Designing an antibody Fv against a bacterial MbtH family protein

The target sequence: MTTHTIEPVHACLVLTNAEEQYSLWPAGIEVPAGWSVAHRAESREAAIAYVESHWTDMRPASLRT

The starting Fv, numbered sequentially along each chain: VH: QVQLVQSGAEVKKPGSSVKVSCKASGGTLSNYAISWVRQAPGQGLEWMGWIVAKLGKTNYAQKFQGRVIITADESSNTAYMELNSLKSEDTAVYYCAKSNPLKDYFGTILRFRAMDIWGQGTMVTVSS VL: DIVLTQTPLSLPVSLGDQASISCRSSQSLLTSSGFSYLHWYLQKPGQSPKLLIYKASRRFSGVPDRFSGSGSGTDFTLKISRVEAEDLGVYFCSQNLNPDDPTFGAGTKLELK

Backbone model:
């Protein structure tokens, strides 16, 4: 793995998985198995803000449409 | 639904060690932050440390640094807390609890959600 | 450490009363996104804590709407609009703004008069 110097155009992915967990990920690196892209943010700060605004519903997934 | 089931009560002598287990079902333990929190009789809650096994990261409260070891075994979906050099003031109920972490690419922990699922607790009594 | 001060430490009530519990933080619990990382737990005798309210005001799954949380930054309140027998126990506020330094309030015991 190379350093963060390959992070293109300030883009930062927000990844999620089936257990509603989140991770920040560089746009230029292959997404790991079991994770999907929930959001593409313009910056790391924007990615964190996205997670905080969406990480608010702790109801079981079956109770959400 | 995720559940956390802890090992049974223990009676220990001062100077010995205890190792409490916390087995997860309904989810993958290594993806969570597993915290250990204790409660002495009639007292409040005291955070001891956490592990995020997927990241290979632990963090310990300063009070317990050097006495506590938190580990996880992914194959058994179980976390462990070992407390060494036990004293009578370590008599408490020990809880494990999960929260979901947010991390960056480098594995830096940015945020935890609230501790939403707790184990049933393990009473550890330290007496002469 | 961020100190959480709960008041009162003991709150005697009759069933059907409204109850109000305060938690004051020694430091702001706001993130730059405007969320306060203050949570409320109920611990019934002989049981583990159960999450009631997260991020100051959001009810956890299965928590009745008679529970409400409010406040931001340093001052937070948990209200129970009509106390039921199942609501009795010890209420803790907790913060985890920095994952490396979570802390708990001392607790408020909600008990019958």

None of these antibodies has been made or tested, so every structure and binding effect is a prediction.

Light-chain Y37, in CDR-L1, hydrogen-bonds to and rests against the target's E52. Will Y37→M let the binder engage the target more strongly? No, predicted binding is about as strong, and the parent stays. Methionine makes no lasting contact, but E52 has other partners, which may make this one dispensable.

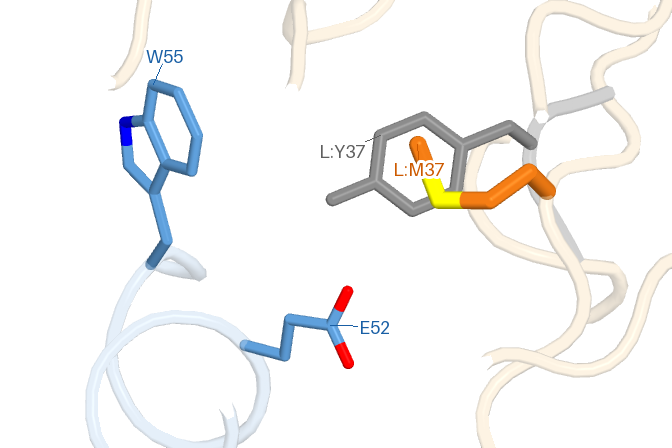
Light-chain Y37→M near target E52 and W55, with the old side chain gray, the new one orange and target residues blue. In every panel, a dashed line is a polar contact in that particular model; some don't hold up in repeat predictions, and the text doesn't count them.

In the same loop, light-chain T31 and S33 both hydrogen-bond to target E52, and S33 also touches A49. Is binding predicted to improve with T31→E and S33→Y? No, it is about the same, and neither swap is kept. The tyrosine lies against target E45, I48 and A49, and light-chain K55 gains a salt bridge to E52. These gains may offset placing a glutamate near E52's like charge.

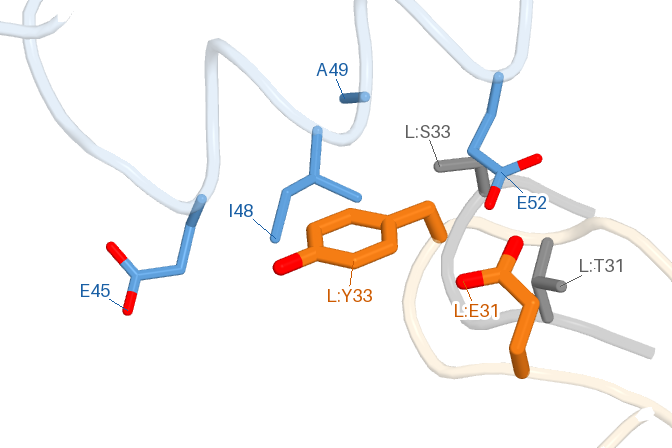
Light-chain T31→E and S33→Y with target E45, I48, A49 and E52.

In CDR-H3, heavy-chain N100 grazes target E20, Q21 and W55, while heavy-chain F106 has no stable contact. If the parent acquired N100→R and F106→V, which way would predicted binding move? Probably nowhere, so the parent stands. Arginine only brushes the target and valine stays clear, which likely leaves little to gain.

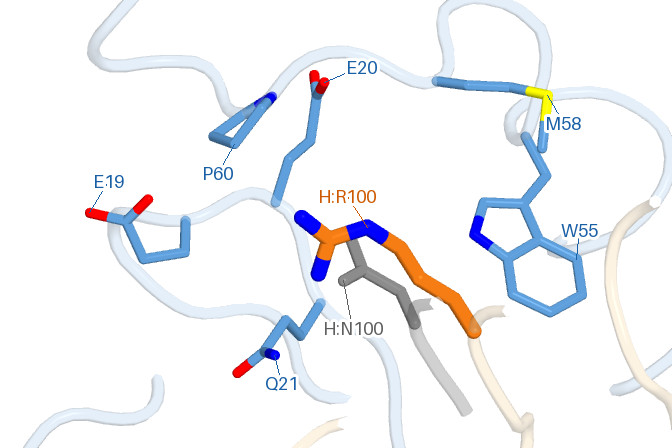
Heavy-chain N100→R near target E19, E20, Q21, W55 and M58.

Heavy-chain R113, also in CDR-H3, lies against target W55 and M58 and hydrogen-bonds to the W55 backbone. Will R113→L strengthen the modelled interaction? Yes, and this variant becomes the parent. Leucine keeps only the W55 contact, and light-chain F60 loses touch with M58. Since contacts are lost, the benefit may come from removing a long, charged side chain from a hydrophobic patch.

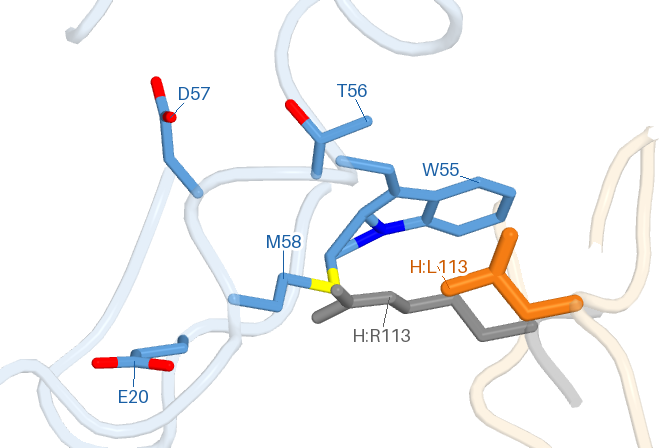
Heavy-chain R113→L beside target W55, T56, D57 and M58.

Heavy-chain P101 skims target Y22 and W55, and light-chain F35 sits against the helix residues E52 and S53. Is the target expected to be bound better with P101→Y and F35→L? Yes, better, and both swaps carry forward. The tyrosine still only skims, leucine touches E52 alone, and heavy-chain K103 adjusts its hold on target S23. These contacts do not explain the gain or show which swap supplies it.

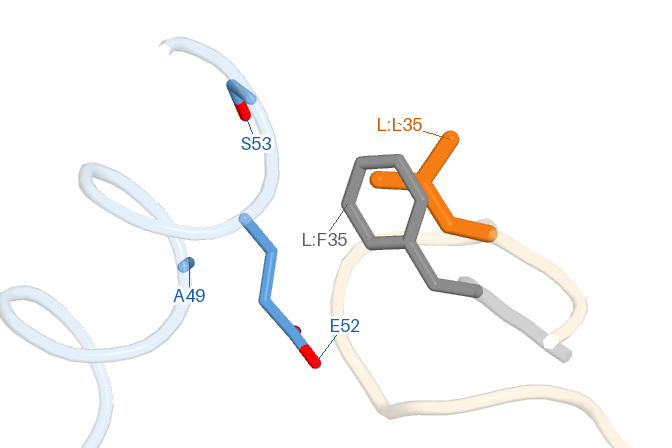
Light-chain F35→L with target A49, E52 and S53.

Heavy-chain N31, in CDR-H1, touches target Q21 and makes a backbone hydrogen bond with it. Where would N31→L send predicted binding? Probably nowhere, and the parent is unchanged. Leucine keeps both interactions and also reaches target E19, but a hydrophobic side chain presumably earns little against such polar neighbors.

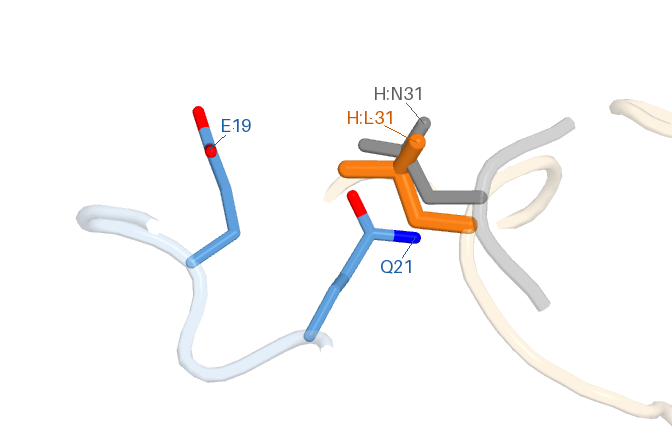
Heavy-chain N31→L beside target E19 and Q21.

Heavy-chain D104 forms a salt bridge with target R44, whereas light-chain S61 has no persistent contact. Will D104→V with S61→E give a stronger predicted hold? No, a far weaker one, and both are discarded. The antibody no longer settles into a reliable position on the target. Losing the charge pair is the likely cause, though this variant cannot separate the swaps.

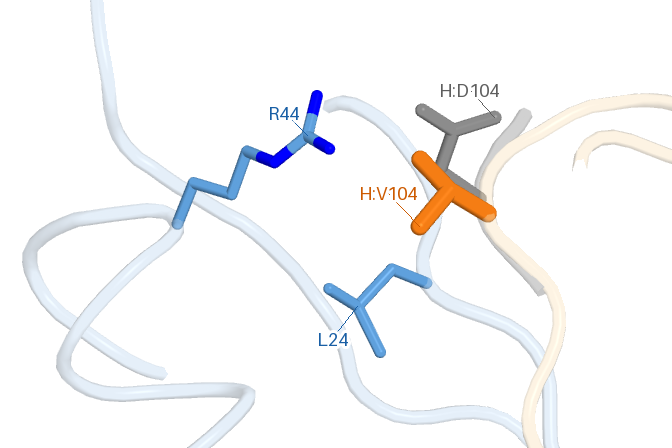
Heavy-chain D104→V near target L24 and R44.

Heavy-chain R111 makes a salt bridge to target E52 and leans on W55. Does the binder do better in the model with R111→H? No, worse, so arginine stays. Histidine hydrogen-bonds to E52, but the salt bridge and the W55 contact are gone. Being shorter and mostly uncharged, it probably cannot serve both the acid and the ring.

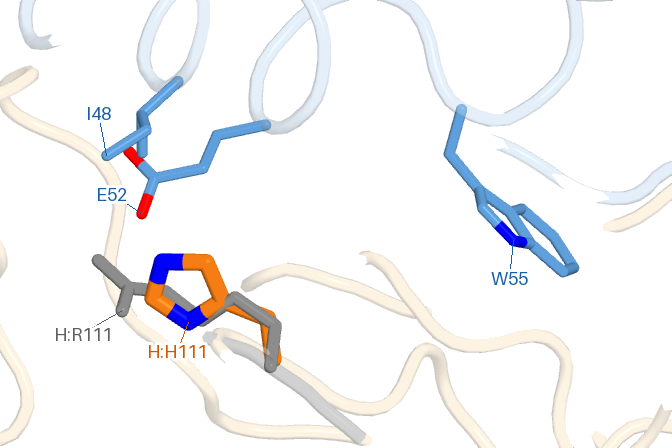
Heavy-chain R111→H with target I48, E52 and W55.

Heavy-chain K103 touches and hydrogen-bonds to target S23 and pairs backbone to backbone with L24. Light-chain P102, in CDR-L3, makes no lasting contact. Given K103→H and P102→I, which way would computed binding go? It most likely stays flat, and the parent is retained. Histidine preserves lysine's interactions and adds a backbone hydrogen bond with S23, while isoleucine stays off the target. The positive charge at 103 thus seems unnecessary.

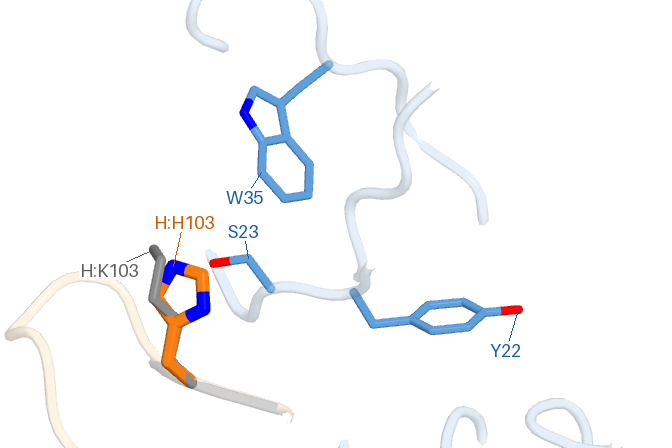
Heavy-chain K103→H near target Y22, S23 and W35.

Heavy-chain L102 nestles among target Y22, S23, L24, V51 and W55. Heavy-chain Y105 pairs with the L24 backbone and covers W25, P26 and I29. Will L102→F and Y105→L tighten the predicted engagement? No, it is much weaker, and the variant is dropped. Phenylalanine loses S23 and leucine misses I29, while heavy-chain K103 lets go of S23 and heavy-chain N31 stops resting on Q21. Crowding at 102, reduced coverage at 105, or both may disturb the loop's fit along the target strand.

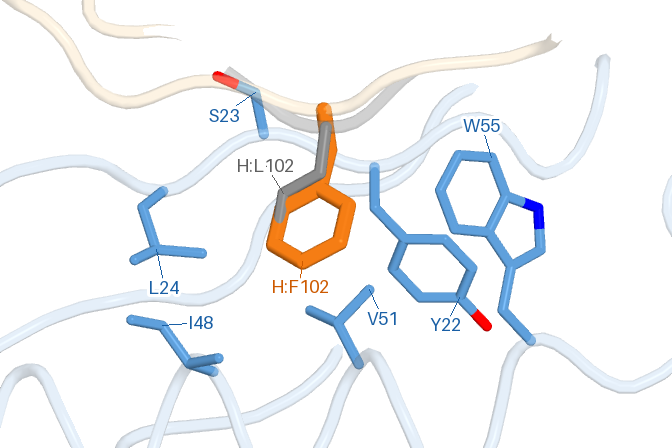
Heavy-chain L102→F among target Y22, S23, L24, V51 and W55.

The parent's heavy-chain K103 holds target S23 and the L24 backbone, and its heavy-chain L113 touches W55. Is predicted binding better with K103→Y and L113→N? Yes, and this variant is the new parent. Tyrosine lies on S23 and keeps the backbone pairing, though the hydrogen bond to S23 goes. Asparagine touches both W55 and M58, while the light chain gives up some contact with E52. A flat ring on the strand and a compact, neutral residue at 113 could each help, but their shares are unknown.

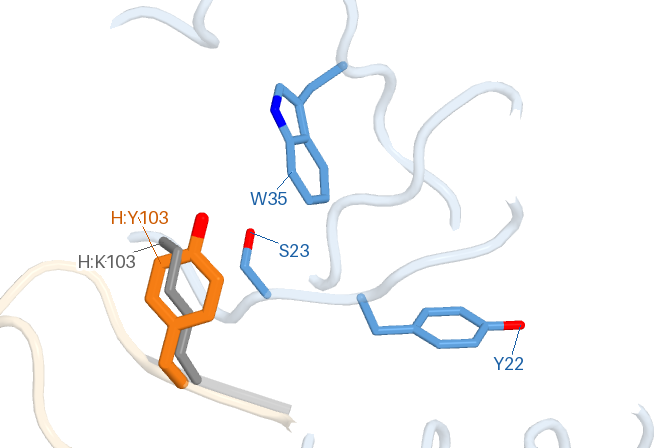
Heavy-chain K103→Y near target Y22, S23 and W35.

Heavy-chain G26, in CDR-H1, has no regular target contact, and light-chain L35 rests on target E52. What direction would modelled binding take with G26→Y and L35→M? It probably holds level, so neither is adopted. The tyrosine finds no partner, and methionine reaches S53 as well as E52. Hydrogen bonds appear from heavy-chain N31 to target E19 and from light-chain K55 to the E52 backbone, apparently adding little.

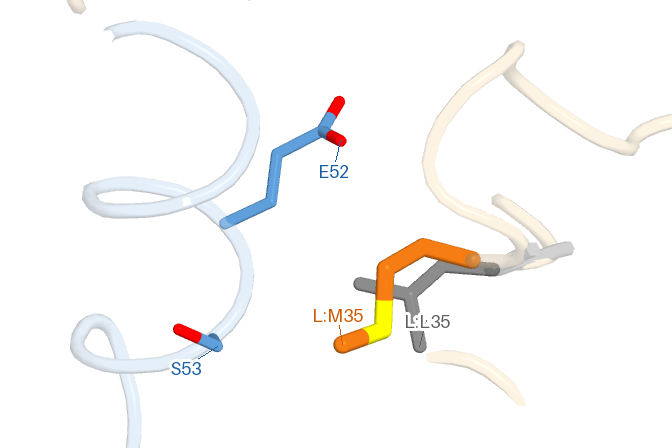
Light-chain L35→M beside target E52 and S53.

Heavy-chain D104 still forms its salt bridge with target R44. Will D104→W alone make the predicted grip stronger? No, far weaker, and aspartate stays. Tryptophan spreads across target C12, L24, W25, P26 and R44 but cannot pair with arginine's charge. Together with the valine variant, this suggests that the charge matters more here than added surface.

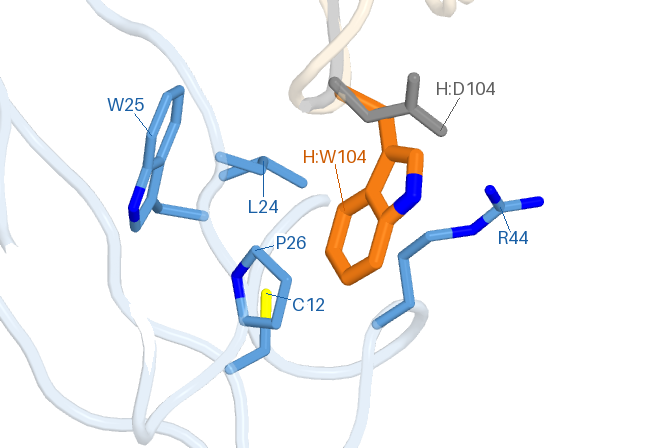
Heavy-chain D104→W with target C12, L24, W25, P26 and R44.

Light-chain Y54, a framework residue, touches target T56 and M58 and hydrogen-bonds to the T56 backbone. Light-chain R58, in CDR-L2, hydrogen-bonds to the target's E52 backbone. Should Y54→F and R58→T improve computed binding? No, it is about the same, and the parent remains. Phenylalanine keeps the packing, threonine just grazes T56, and heavy-chain N113 gains a hydrogen bond to the W55 backbone. The lost hydrogen bonds seem replaceable.

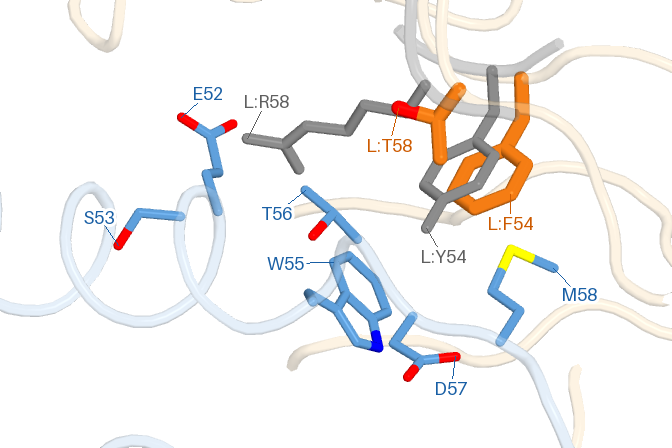
Light-chain Y54→F and R58→T near target E52, W55, T56 and M58.

Heavy-chain Y103 lies on target S23 and pairs with the L24 backbone, while heavy-chain N113 touches W55 and M58. If the parent took on Y103→L and N113→H, where would predicted binding head? Sharply downward, so both are rejected. Leucine keeps the backbone pairing but leaves S23, and histidine loses M58. Either loss could be responsible, and new contacts with target E19 and E52 evidently do not compensate.

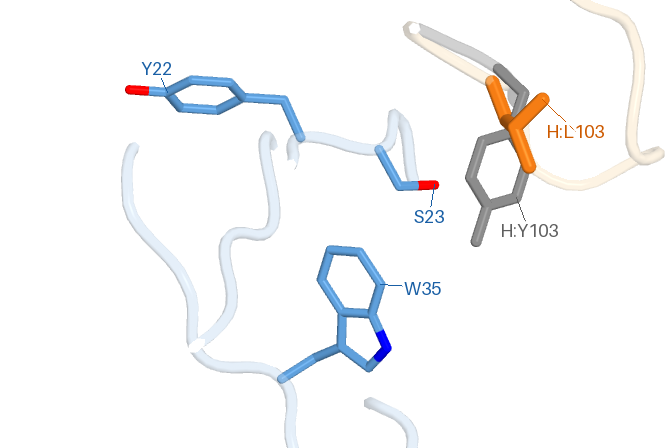
Heavy-chain Y103→L near target Y22, S23 and W35.

Heavy-chain N31 rests on target Q21, and heavy-chain Y103 on S23. Will N31→L with Y103→L produce stronger modelled engagement? No, much weaker, and the parent is kept. L31 adds contact with target E19 and a backbone hydrogen bond with Q21. L103 pairs with the backbones of target Y22 and L24 but again leaves S23. Because N31→L alone made little difference in an earlier parent, leucine at 103 is the likelier cause.

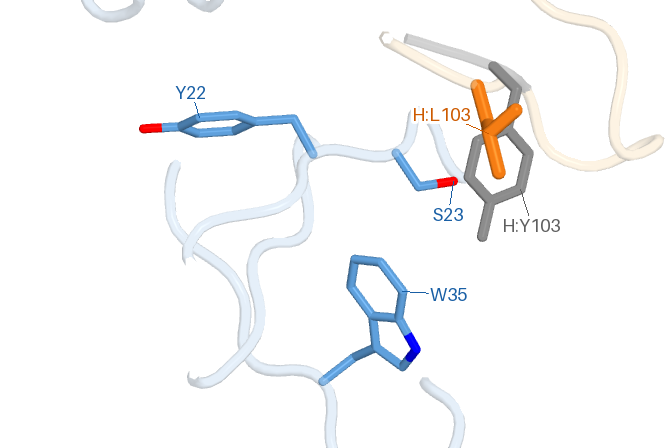
Heavy-chain Y103→L with target Y22, S23 and W35.

The best design carries heavy-chain P101→Y, K103→Y and R113→N, plus light-chain F35→L. It is predicted to bind far better than the start, with moderate confidence in the modelled interface.

Its sequence: VH: QVQLVQSGAEVKKPGSSVKVSCKASGGTLSNYAISWVRQAPGQGLEWMGWIVAKLGKTNYAQKFQGRVIITADESSNTAYMELNSLKSEDTAVYYCAKSNYLYDYFGTILRFNAMDIWGQGTMVTVSS VL: DIVLTQTPLSLPVSLGDQASISCRSSQSLLTSSGLSYLHWYLQKPGQSPKLLIYKASRRFSGVPDRFSGSGSGTDFTLKISRVEAEDLGVYFCSQNLNPDDPTFGAGTKLELK

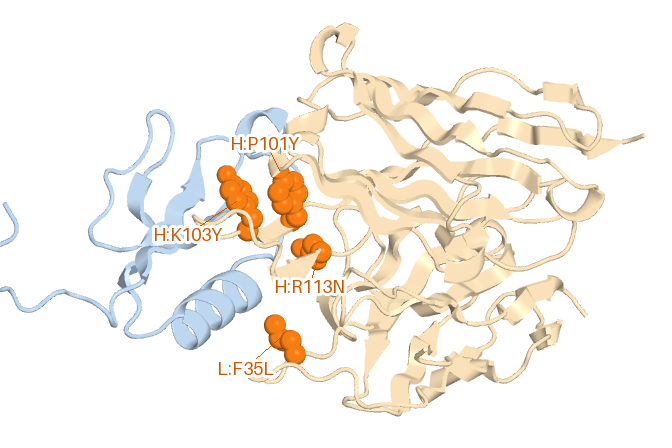
The final complex, with the target pale blue, the binder pale orange and side chains that differ from the start as orange spheres.

The predictions favor an interface carried by CDR-H3, with its backbone paired to target L24. They favor an acid at heavy-chain 104 facing target R44, and arginine at heavy-chain 111 spanning E52 and W55. Heavy-chain L102 and Y105 are best retained for the largely hydrophobic surfaces around the target strand, although they were only changed together. Heavy-chain 103 appears to need a side chain that stays on S23, with tyrosine present in the best design. At heavy-chain 113, a smaller neutral residue such as leucine or asparagine is preferred to arginine beside W55. The light-chain contacts around target E52 and T56 look more forgiving.

The predictions argue against leucine at heavy-chain 103, histidine at heavy-chain 111, and trading the R44 salt bridge for hydrophobic bulk, even when that bulk touches more of the target.